# Tuning a nanobody against fungal guanylate kinase

Target, a fungal guanylate kinase: MGMTTVSEFSRPLVMSGPSGTGKSTLLKRLFEEFPDKFGFSVSHTTRAPRSGEEDGKAYHFVTKEKFEDLIGEKAFLETAKFSSNYYGTSVQAVKDVSQQGRRCILDIELQGVKQIKASHSELGAVYVFVSPPSWSTLASRLTGRGTETDASVKARLEAAYHEIQYAKEKNHDYVIVNDDLDRAYAVFKQLALGEEGVKSDELPPLDDHADYIQIQK

Starting nanobody, numbered sequentially like the target: EVQLQASGGGFVQPGGSLRLSCAASGYTSSDYGIGWFRQAPGKEREFVSAIILGDGVITYYADSVKGRFTISRDNSKNTVYLQMNSLRAEDTATYYCAPLDEKLVLQRRYVADYWGQGTQVTVSS

Computed backbone of the complex, before any changes:
Amino acid sequence: MGMTTVSEFSRPLVMSGPSGTGKSTLLKRLFEEFPDKFGFSVSHTTRAPRSGEEDGKAYHFVTKEKFEDLIGEKAFLETAKFSSNYYGTSVQAVKDVSQQGRRCILDIELQGVKQIKASHSELGAVYVFVSPPSWSTLASRLTGRGTETDASVKARLEAAYHEIQYAKEKNHDYVIVNDDLDRAYAVFKQLALGEEGVKSDELPPLDDHADYIQIQK
Amino acid sequence: EVQLQASGGGFVQPGGSLRLSCAASGYTSSDYGIGWFRQAPGKEREFVSAIILGDGVITYYADSVKGRFTISRDNSKNTVYLQMNSLRAEDTATYYCAPLDEKLVLQRRYVADYWGQGTQVTVSS
Repeated sequence: MGMTTVSEFSRPLVMSGPSGTGKSTLLKRLFEEFPDKFGFSVSHTTRAPRSGEEDGKAYHFVTKEKFEDLIGEKAFLETAKFSSNYYGTSVQAVKDVSQQGRRCILDIELQGVKQIKASHSELGAVYVFVSPPSWSTLASRLTGRGTETDASVKARLEAAYHEIQYAKEKNHDYVIVNDDLDRAYAVFKQLALGEEGVKSDELPPLDDHADYIQIQK
Repeated sequence: EVQLQASGGGFVQPGGSLRLSCAASGYTSSDYGIGWFRQAPGKEREFVSAIILGDGVITYYADSVKGRFTISRDNSKNTVYLQMNSLRAEDTATYYCAPLDEKLVLQRRYVADYWGQGTQVTVSS
């Protein structure tokens, strides 16, 4: 599937960025302003459904055996293992969103982004990195949530380091620095609607990570 | 299996206040959103309020309660609260709390599992 005839709005939007950067807040505003224009792809998971969860709403719930069969059929754009369960984004789930006339949003972690870029360039996705303005802001937001242990904060900052390094390597089409929510949302909205001429923010230096985390190697 | 138990209901006069509590059991993670729903006698269950963690605490309110109700959480006690102020007769209902999927909440889809007993709130003069 080539890009020669595809409008910008039809391209899936891959949202990346560390936990605590404001991705969810940007998405909340987008869905509030445009309730019918966007949708998340429905992932497959081997997690058992909770009481009352319907298949096909939050997830497609499958057994590990079925998940492995789907891998063998090359049904997934990316897969991940999290908390002893597998998660995957299928080609069909992205198409299902597009068939509803909505732009598909993929909110996936770093390894999933690498998988799609390596093996699915034909998807024609737009890669957006939501950046904190500084490490201090990121660390403050993570500790200020009141939901995290010190170990959990450390793990999230370590993941953030790797995501930021990937962004420094110019692996995304756009950067949005969430320094001011209204400004960041204005840029995000233009990009999400498929407007032409949207200017990417410049990634901040983000070179003071050692004050907050230590990375082995 | 998650078990959420709502409590704190009671009888109150119009204009009064109550605070409901939603205590989790079986939950060992804060990865879930929590929603409040209510059902008046003879009526369909309706969404009241939700809280998710996202990139910080994010809250949602039905239009009928916006400005009067406040949802909050105390992670040290694994408890979510619904502070209900300026109560009206139309707020009379059984109130339930339930875990929510955060991605669905972001899309303003308040799909909840059904749990346990609710707590009765009666607003009458």

All structures and effects on binding described here were computed, not measured.

## Design 1: I58Q

The nanobody's I58, in CDR2, rested against S24 and K28 on a target helix. Changing it to glutamine was predicted to weaken binding, so the starting sequence remained the working design. The mutant could not be placed reliably, but a polar amide probably made a poor substitute for a hydrocarbon lying along the lysine's aliphatic stem.

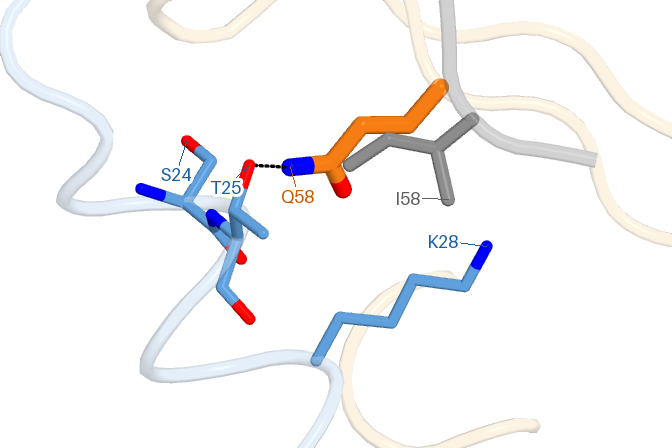
I58Q beside target S24, T25 and K28, with the old side chain gray, the new one orange and target residues blue. Throughout, dashed lines are the polar contacts of just the one model drawn; only those that persist from model to model count as bonds in the text.

## Design 2: Y114Q

Y114, in CDR3, only grazed the target's S51. The glutamine mutant was inferior by the score and was dropped. Q114 brushed target R50 instead, and the nanobody's D55 lost its contact with target G20. Such marginal contacts hardly explain the result; the tyrosine may have helped support CDR3.

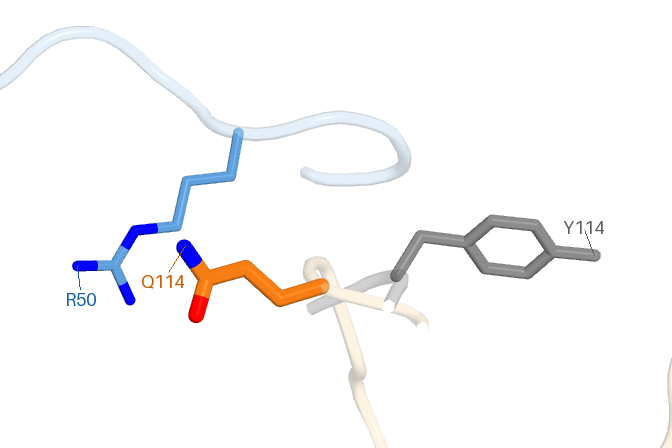
Y114Q near target R50, with the old binder laid onto the new pose.

## Design 3: L106R

L106, in CDR3, nestled between the target's helical S24 and K28 and F40 on a strand. Arginine here was predicted to diminish binding sharply. No trustworthy pose emerged, though a long, positive side chain would plausibly be unwelcome between a phenylalanine and a lysine.

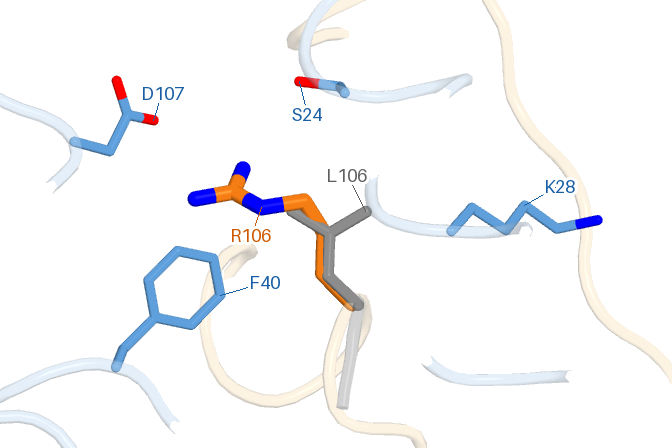
L106R laid onto the earlier design's pose, near target S24, K28, F40 and D107.

## Design 4: L106I and R108G

Two CDR3 residues changed: L106, against target S24, K28 and F40, and R108, which just reached target E32. The pair was inferior by the score, and its placement was uncertain. Isoleucine branches closer to the backbone than leucine and glycine can loosen a loop, so either could have been responsible.

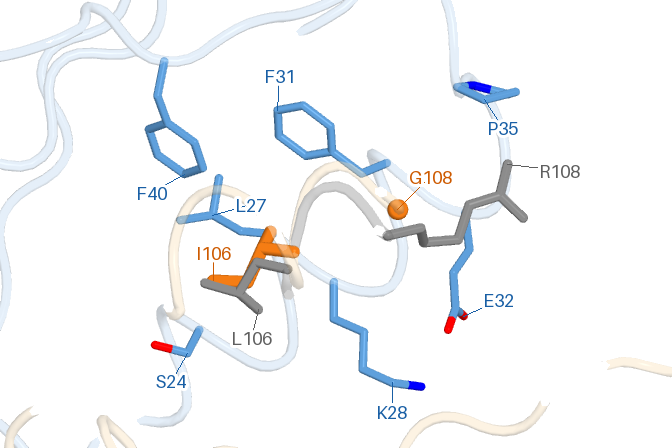
L106I and R108G with target S24, K28, F31, E32 and F40.

## Design 5: D55N and L100Y

D55, in CDR2, hydrogen-bonded to the backbone of target G20, G22, K23 and S24, part of the motif that normally cradles nucleotide phosphates. L100, in CDR3, had no steady contact. Together the mutations were predicted to weaken binding greatly, and the model found no dependable pose. A cluster of backbone NH groups suits an anion better than a neutral amide, but the added tyrosine could also have been at fault.

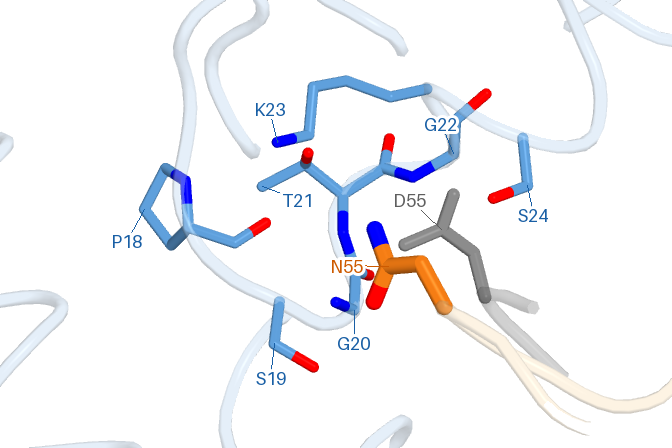
D55N laid onto the earlier design's pose, beside the target stretch from P18 to S24.

## Design 6: Y32R and L106Y

Y32, in CDR1, leaned on target R50 and hydrogen-bonded to it, while L106 occupied its niche by target S24, K28 and F40. By the score, this design was far inferior. Its pose was unresolved, leaving two inseparable suspects: an arginine facing another arginine, and a bulky ring in a leucine's space.

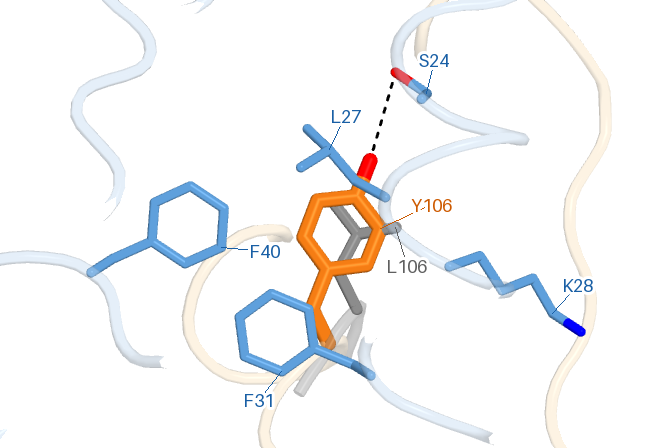
L106Y among target S24, L27, K28, F31 and F40.

## Design 7: D113L

D113, in CDR3, lay against target R50. Leucine left predicted binding essentially unchanged and was not adopted. L113 touched target E53 instead, and the neighboring Y114 settled against target S51. This edge of the interface apparently had little need for the carboxylate.

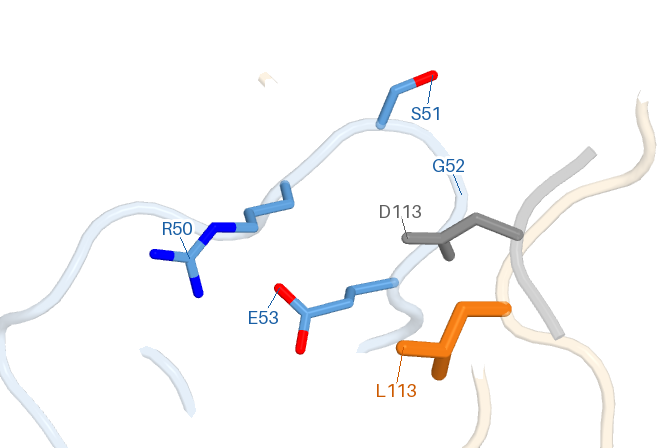
D113L beside the target loop from R50 to E53.

## Design 8: L106I and Q107G

Next to L106 and its contacts with target S24, K28 and F40, the nanobody's Q107 lay against target F31 and F40. Mutating both was predicted to diminish binding substantially, with no reliable pose to inspect. The loss exceeded that of design 4, which shared L106I, hinting that glycine was harder to accommodate at 107 than at 108.

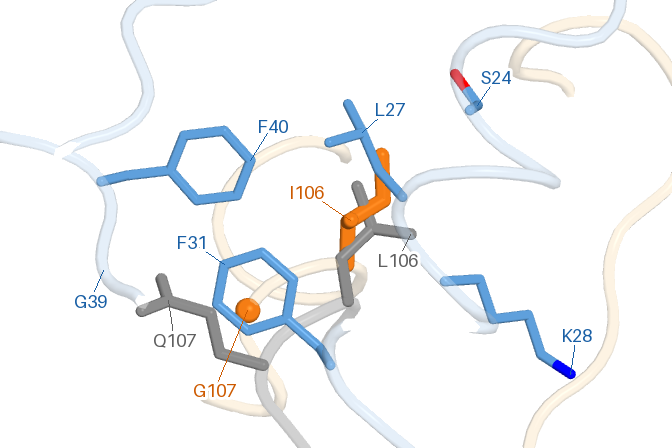
L106I and Q107G near target S24, K28, F31 and F40.

## Design 9: L106M

This time L106 alone changed, offering methionine to target S24, K28 and F40. The result was inferior by the score. M106 kept S24 and F40 but lost K28, and the pose shifted, separating the nanobody's L53 from target T147 and its N75 from target G146. Hydrophobicity alone seemed insufficient; leucine's shape probably mattered too.

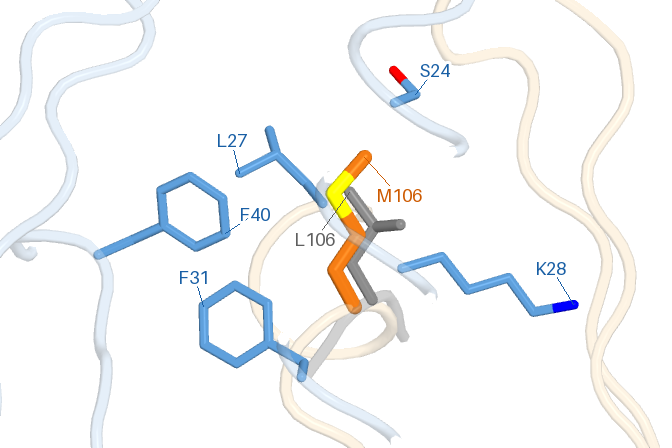
L106M with target S24, L27, K28, F31 and F40.

## Design 10: G56D and Q107A

G56, in CDR2, had no stable target contact, and Q107, in CDR3, met target F31 and F40. This combination was predicted to boost binding greatly and became the working design.

In a shifted pose, D56 sat against target G22 and S24, hydrogen-bonding to the backbone of S24 and T25 and to the T25 side chain. A107 still touched both phenylalanines. The nanobody's D55 moved off target G20 and G22 and gained a backbone hydrogen bond with R145, while L53 left target T147. In CDR3, E102 gained a hydrogen bond to target S24, and R108 a contact with target E32. A carboxylate suits the exposed NH groups at the start of a helix, and alanine may fit the aromatic patch more easily, but neither mutation was tested alone.

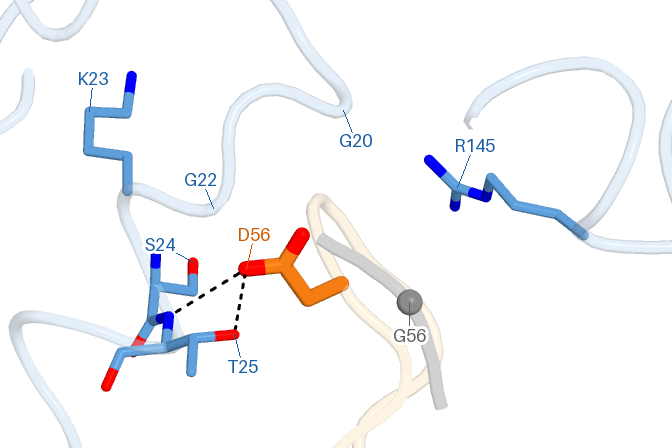
G56D beside target G20, G22, K23, S24, T25 and R145.

## Design 11: I58T and D101L

I58 lay along target S24 and K28, and D101, in CDR3, touched target A58. The double mutant was far inferior to the new working design by the score. Both replacements kept those contacts, and CDR1 gained hydrogen bonds to target R47, E53 and Y59. However, the nanobody's K103 lost a hydrogen bond to the backbone of target D107, and L104 left target K57 and A58. CDR3 may have been unseated, by either mutation or both.

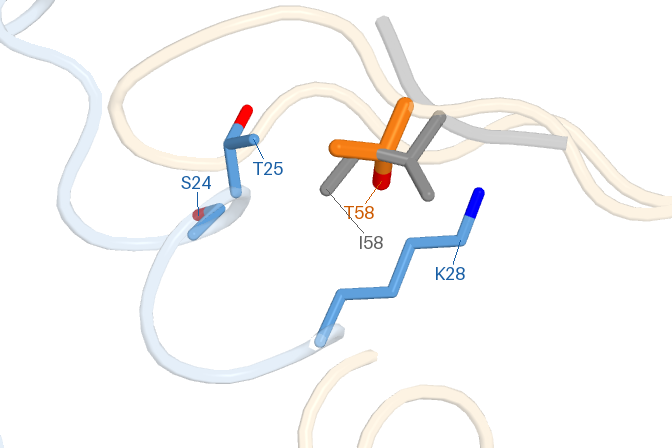
I58T against target S24, T25 and K28.

## Design 12: G54D

G54, in CDR2, made a backbone hydrogen bond with target R145. Aspartate was predicted to weaken binding markedly. D54 kept that bond and added a hydrogen bond to target S19 and salt bridges with R145 and R156. Yet the nanobody's D56 lost its contacts with target G22 and S24, including the S24 backbone hydrogen bond. A side chain at 54 probably disturbed the placement of D56, outweighing the attractive new pairings.

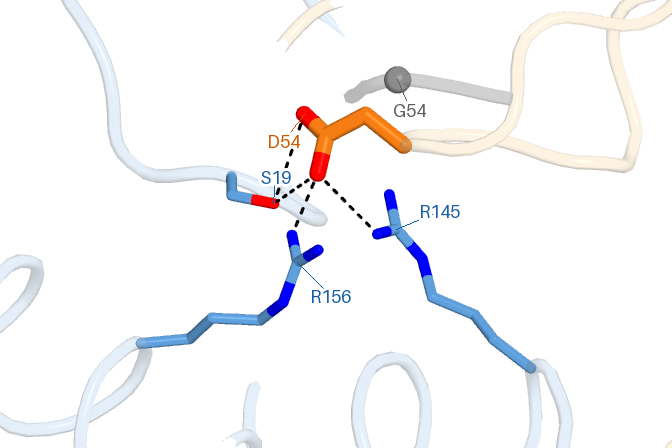
G54D with target S19, R145 and R156.

## Design 13: D55Y and L106N

D55 now touched target S19 and made a backbone hydrogen bond with R145; L106 still met target S24, K28 and F40. A large drop in binding was predicted for the pair, and no convincing pose was found. Tyrosine could have crowded the anion-friendly loop, and asparagine would cover F40 poorly, so the cause remained open.

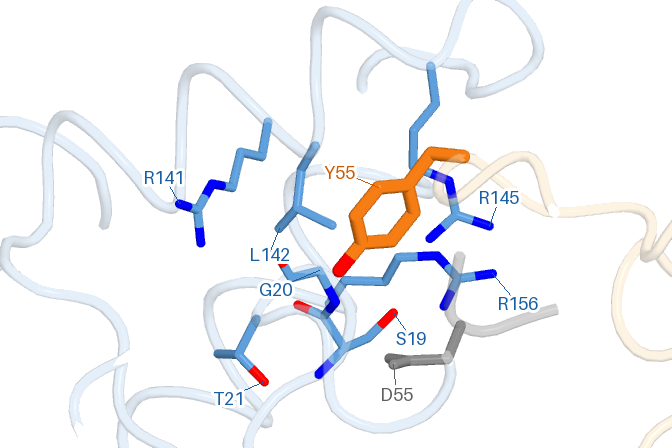
D55Y laid onto the earlier design's pose, near target S19, G20, T21, R145 and R156.

## Design 14: V111E

V111, in CDR3, made no lasting contact with the target. Glutamate proved superior by the score and was carried into the working design. E111 formed a salt bridge with K57 on a target loop. The likely benefit was a complementary charge added at the periphery without sacrificing an existing contact.

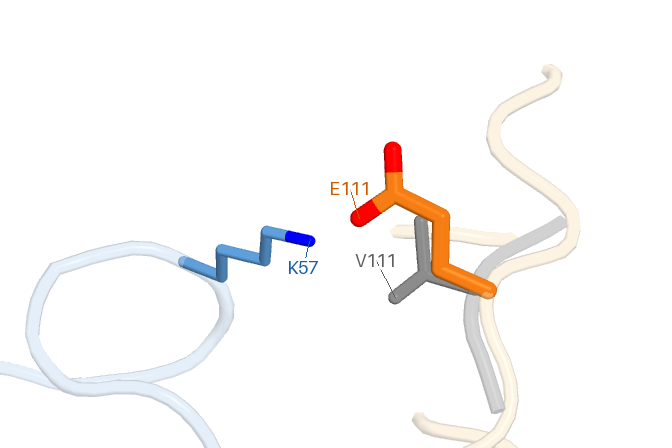
V111E and target K57.

## Design 15: G54D and D113L

In the updated working design, G54 skimmed target R145, and D113 lay against the like-charged target E53. The two mutations together were predicted to diminish binding. L113 kept the E53 contact without the charge, while D54 hydrogen-bonded to target S24 but approached the acidic target D107. The nanobody's D56, V57 and K103 lost contacts with target S24, R145 and F40, respectively. Since D113L had earlier been neutral and G54D unfavorable, G54D was the likelier cause, again unsettling D56.

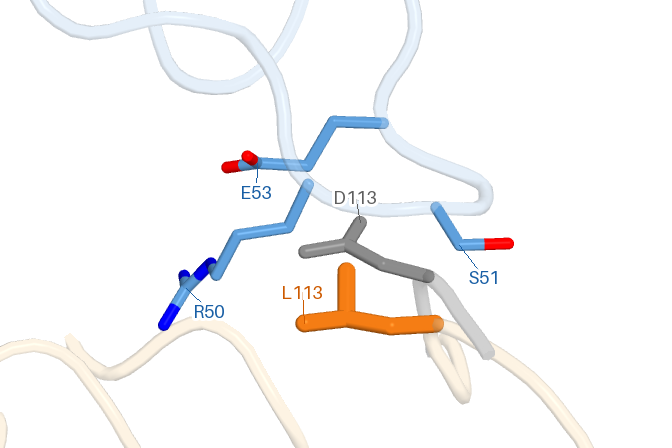
D113L near target R50, S51 and E53.

## Design 16: D101L

D101, against target A58, was now mutated on its own. This design was far inferior by the score. L101 touched both A58 and Y59 on the target, but the nanobody's L104 lost target K57 and its R108 lost target F31. As in design 11, nearby CDR3 contacts slipped, suggesting that the aspartate helped hold the loop in shape.

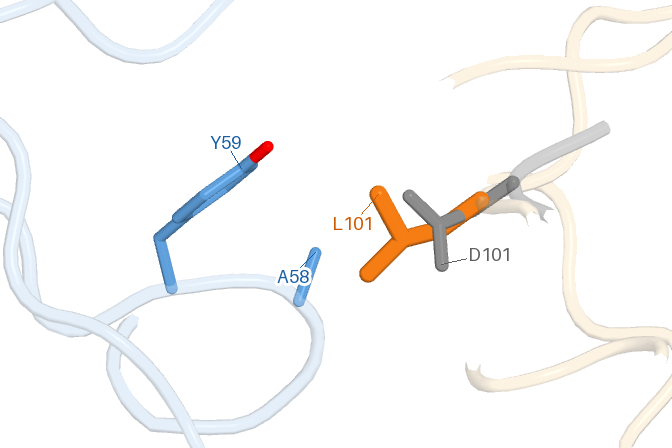
D101L against target A58 and Y59.

## Design 17: I58L and L104V

I58 covered target S24, T25 and K28, and L104, in CDR3, reached target K57 and A58. Conservative as they were, these mutations were predicted to weaken binding severely. L58 retained its partners, but the shorter V104 kept only A58. The nanobody's L106 gained target L27 and lost S24, D56 lost a hydrogen bond to the target's K23 backbone, and D101 came close to the like-charged E53. Small changes of shape seemed to spread across both loops, though neither mutation could be singled out.

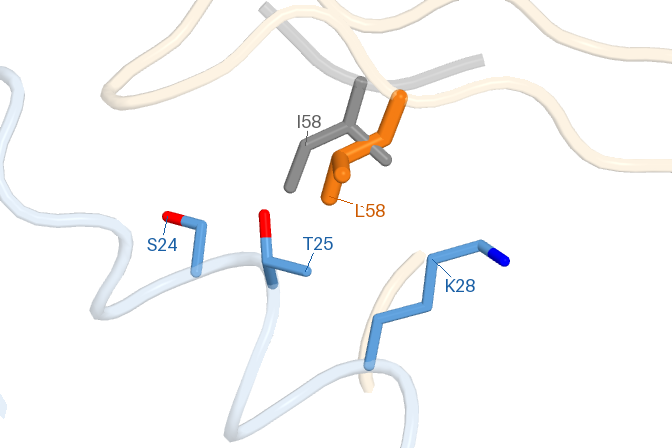
I58L against target S24, T25 and K28.

## The final design

Design 14, carrying G56D, Q107A and V111E, was the best overall. It was far superior to the start by the score, and its interface was modelled with confidence.

Final sequence: EVQLQASGGGFVQPGGSLRLSCAASGYTSSDYGIGWFRQAPGKEREFVSAIILGDDVITYYADSVKGRFTISRDNSKNTVYLQMNSLRAEDTATYYCAPLDEKLVLARRYEADYWGQGTQVTVSS

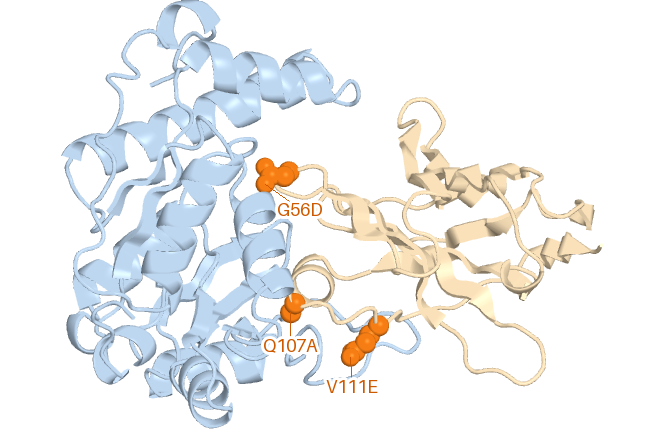
The final complex, with the target pale blue, the binder pale orange and side chains that differ from the start as orange spheres.

## What this target wants from a binder

The predictions favor acidic CDR2 side chains at the target's S19–T25 stretch. In the final model, D56 hydrogen-bonded to the target backbone from G22 to T25, and D55 formed a salt bridge with target K23. Glycine was preferred at nanobody position 54, where another aspartate disturbed this arrangement.

Alongside, the predictions favor closely fitting nonpolar groups: I58 against target S24, T25 and K28, and L106 between S24, K28 and F40. Alanine at 107 sat against target F31, though its benefit was never separated from that of D56. At the target's K57–A58 loop, the preferred CDR3 kept D101 and L104 and added E111 to pair with K57. Position 113 appeared more tolerant.

The changes to avoid, by these predictions, are replacing L106 even with another hydrophobic residue, putting glutamine at 58 or 114 or leucine at 101, and adding new contacts at the expense of those that seat CDR2 and CDR3.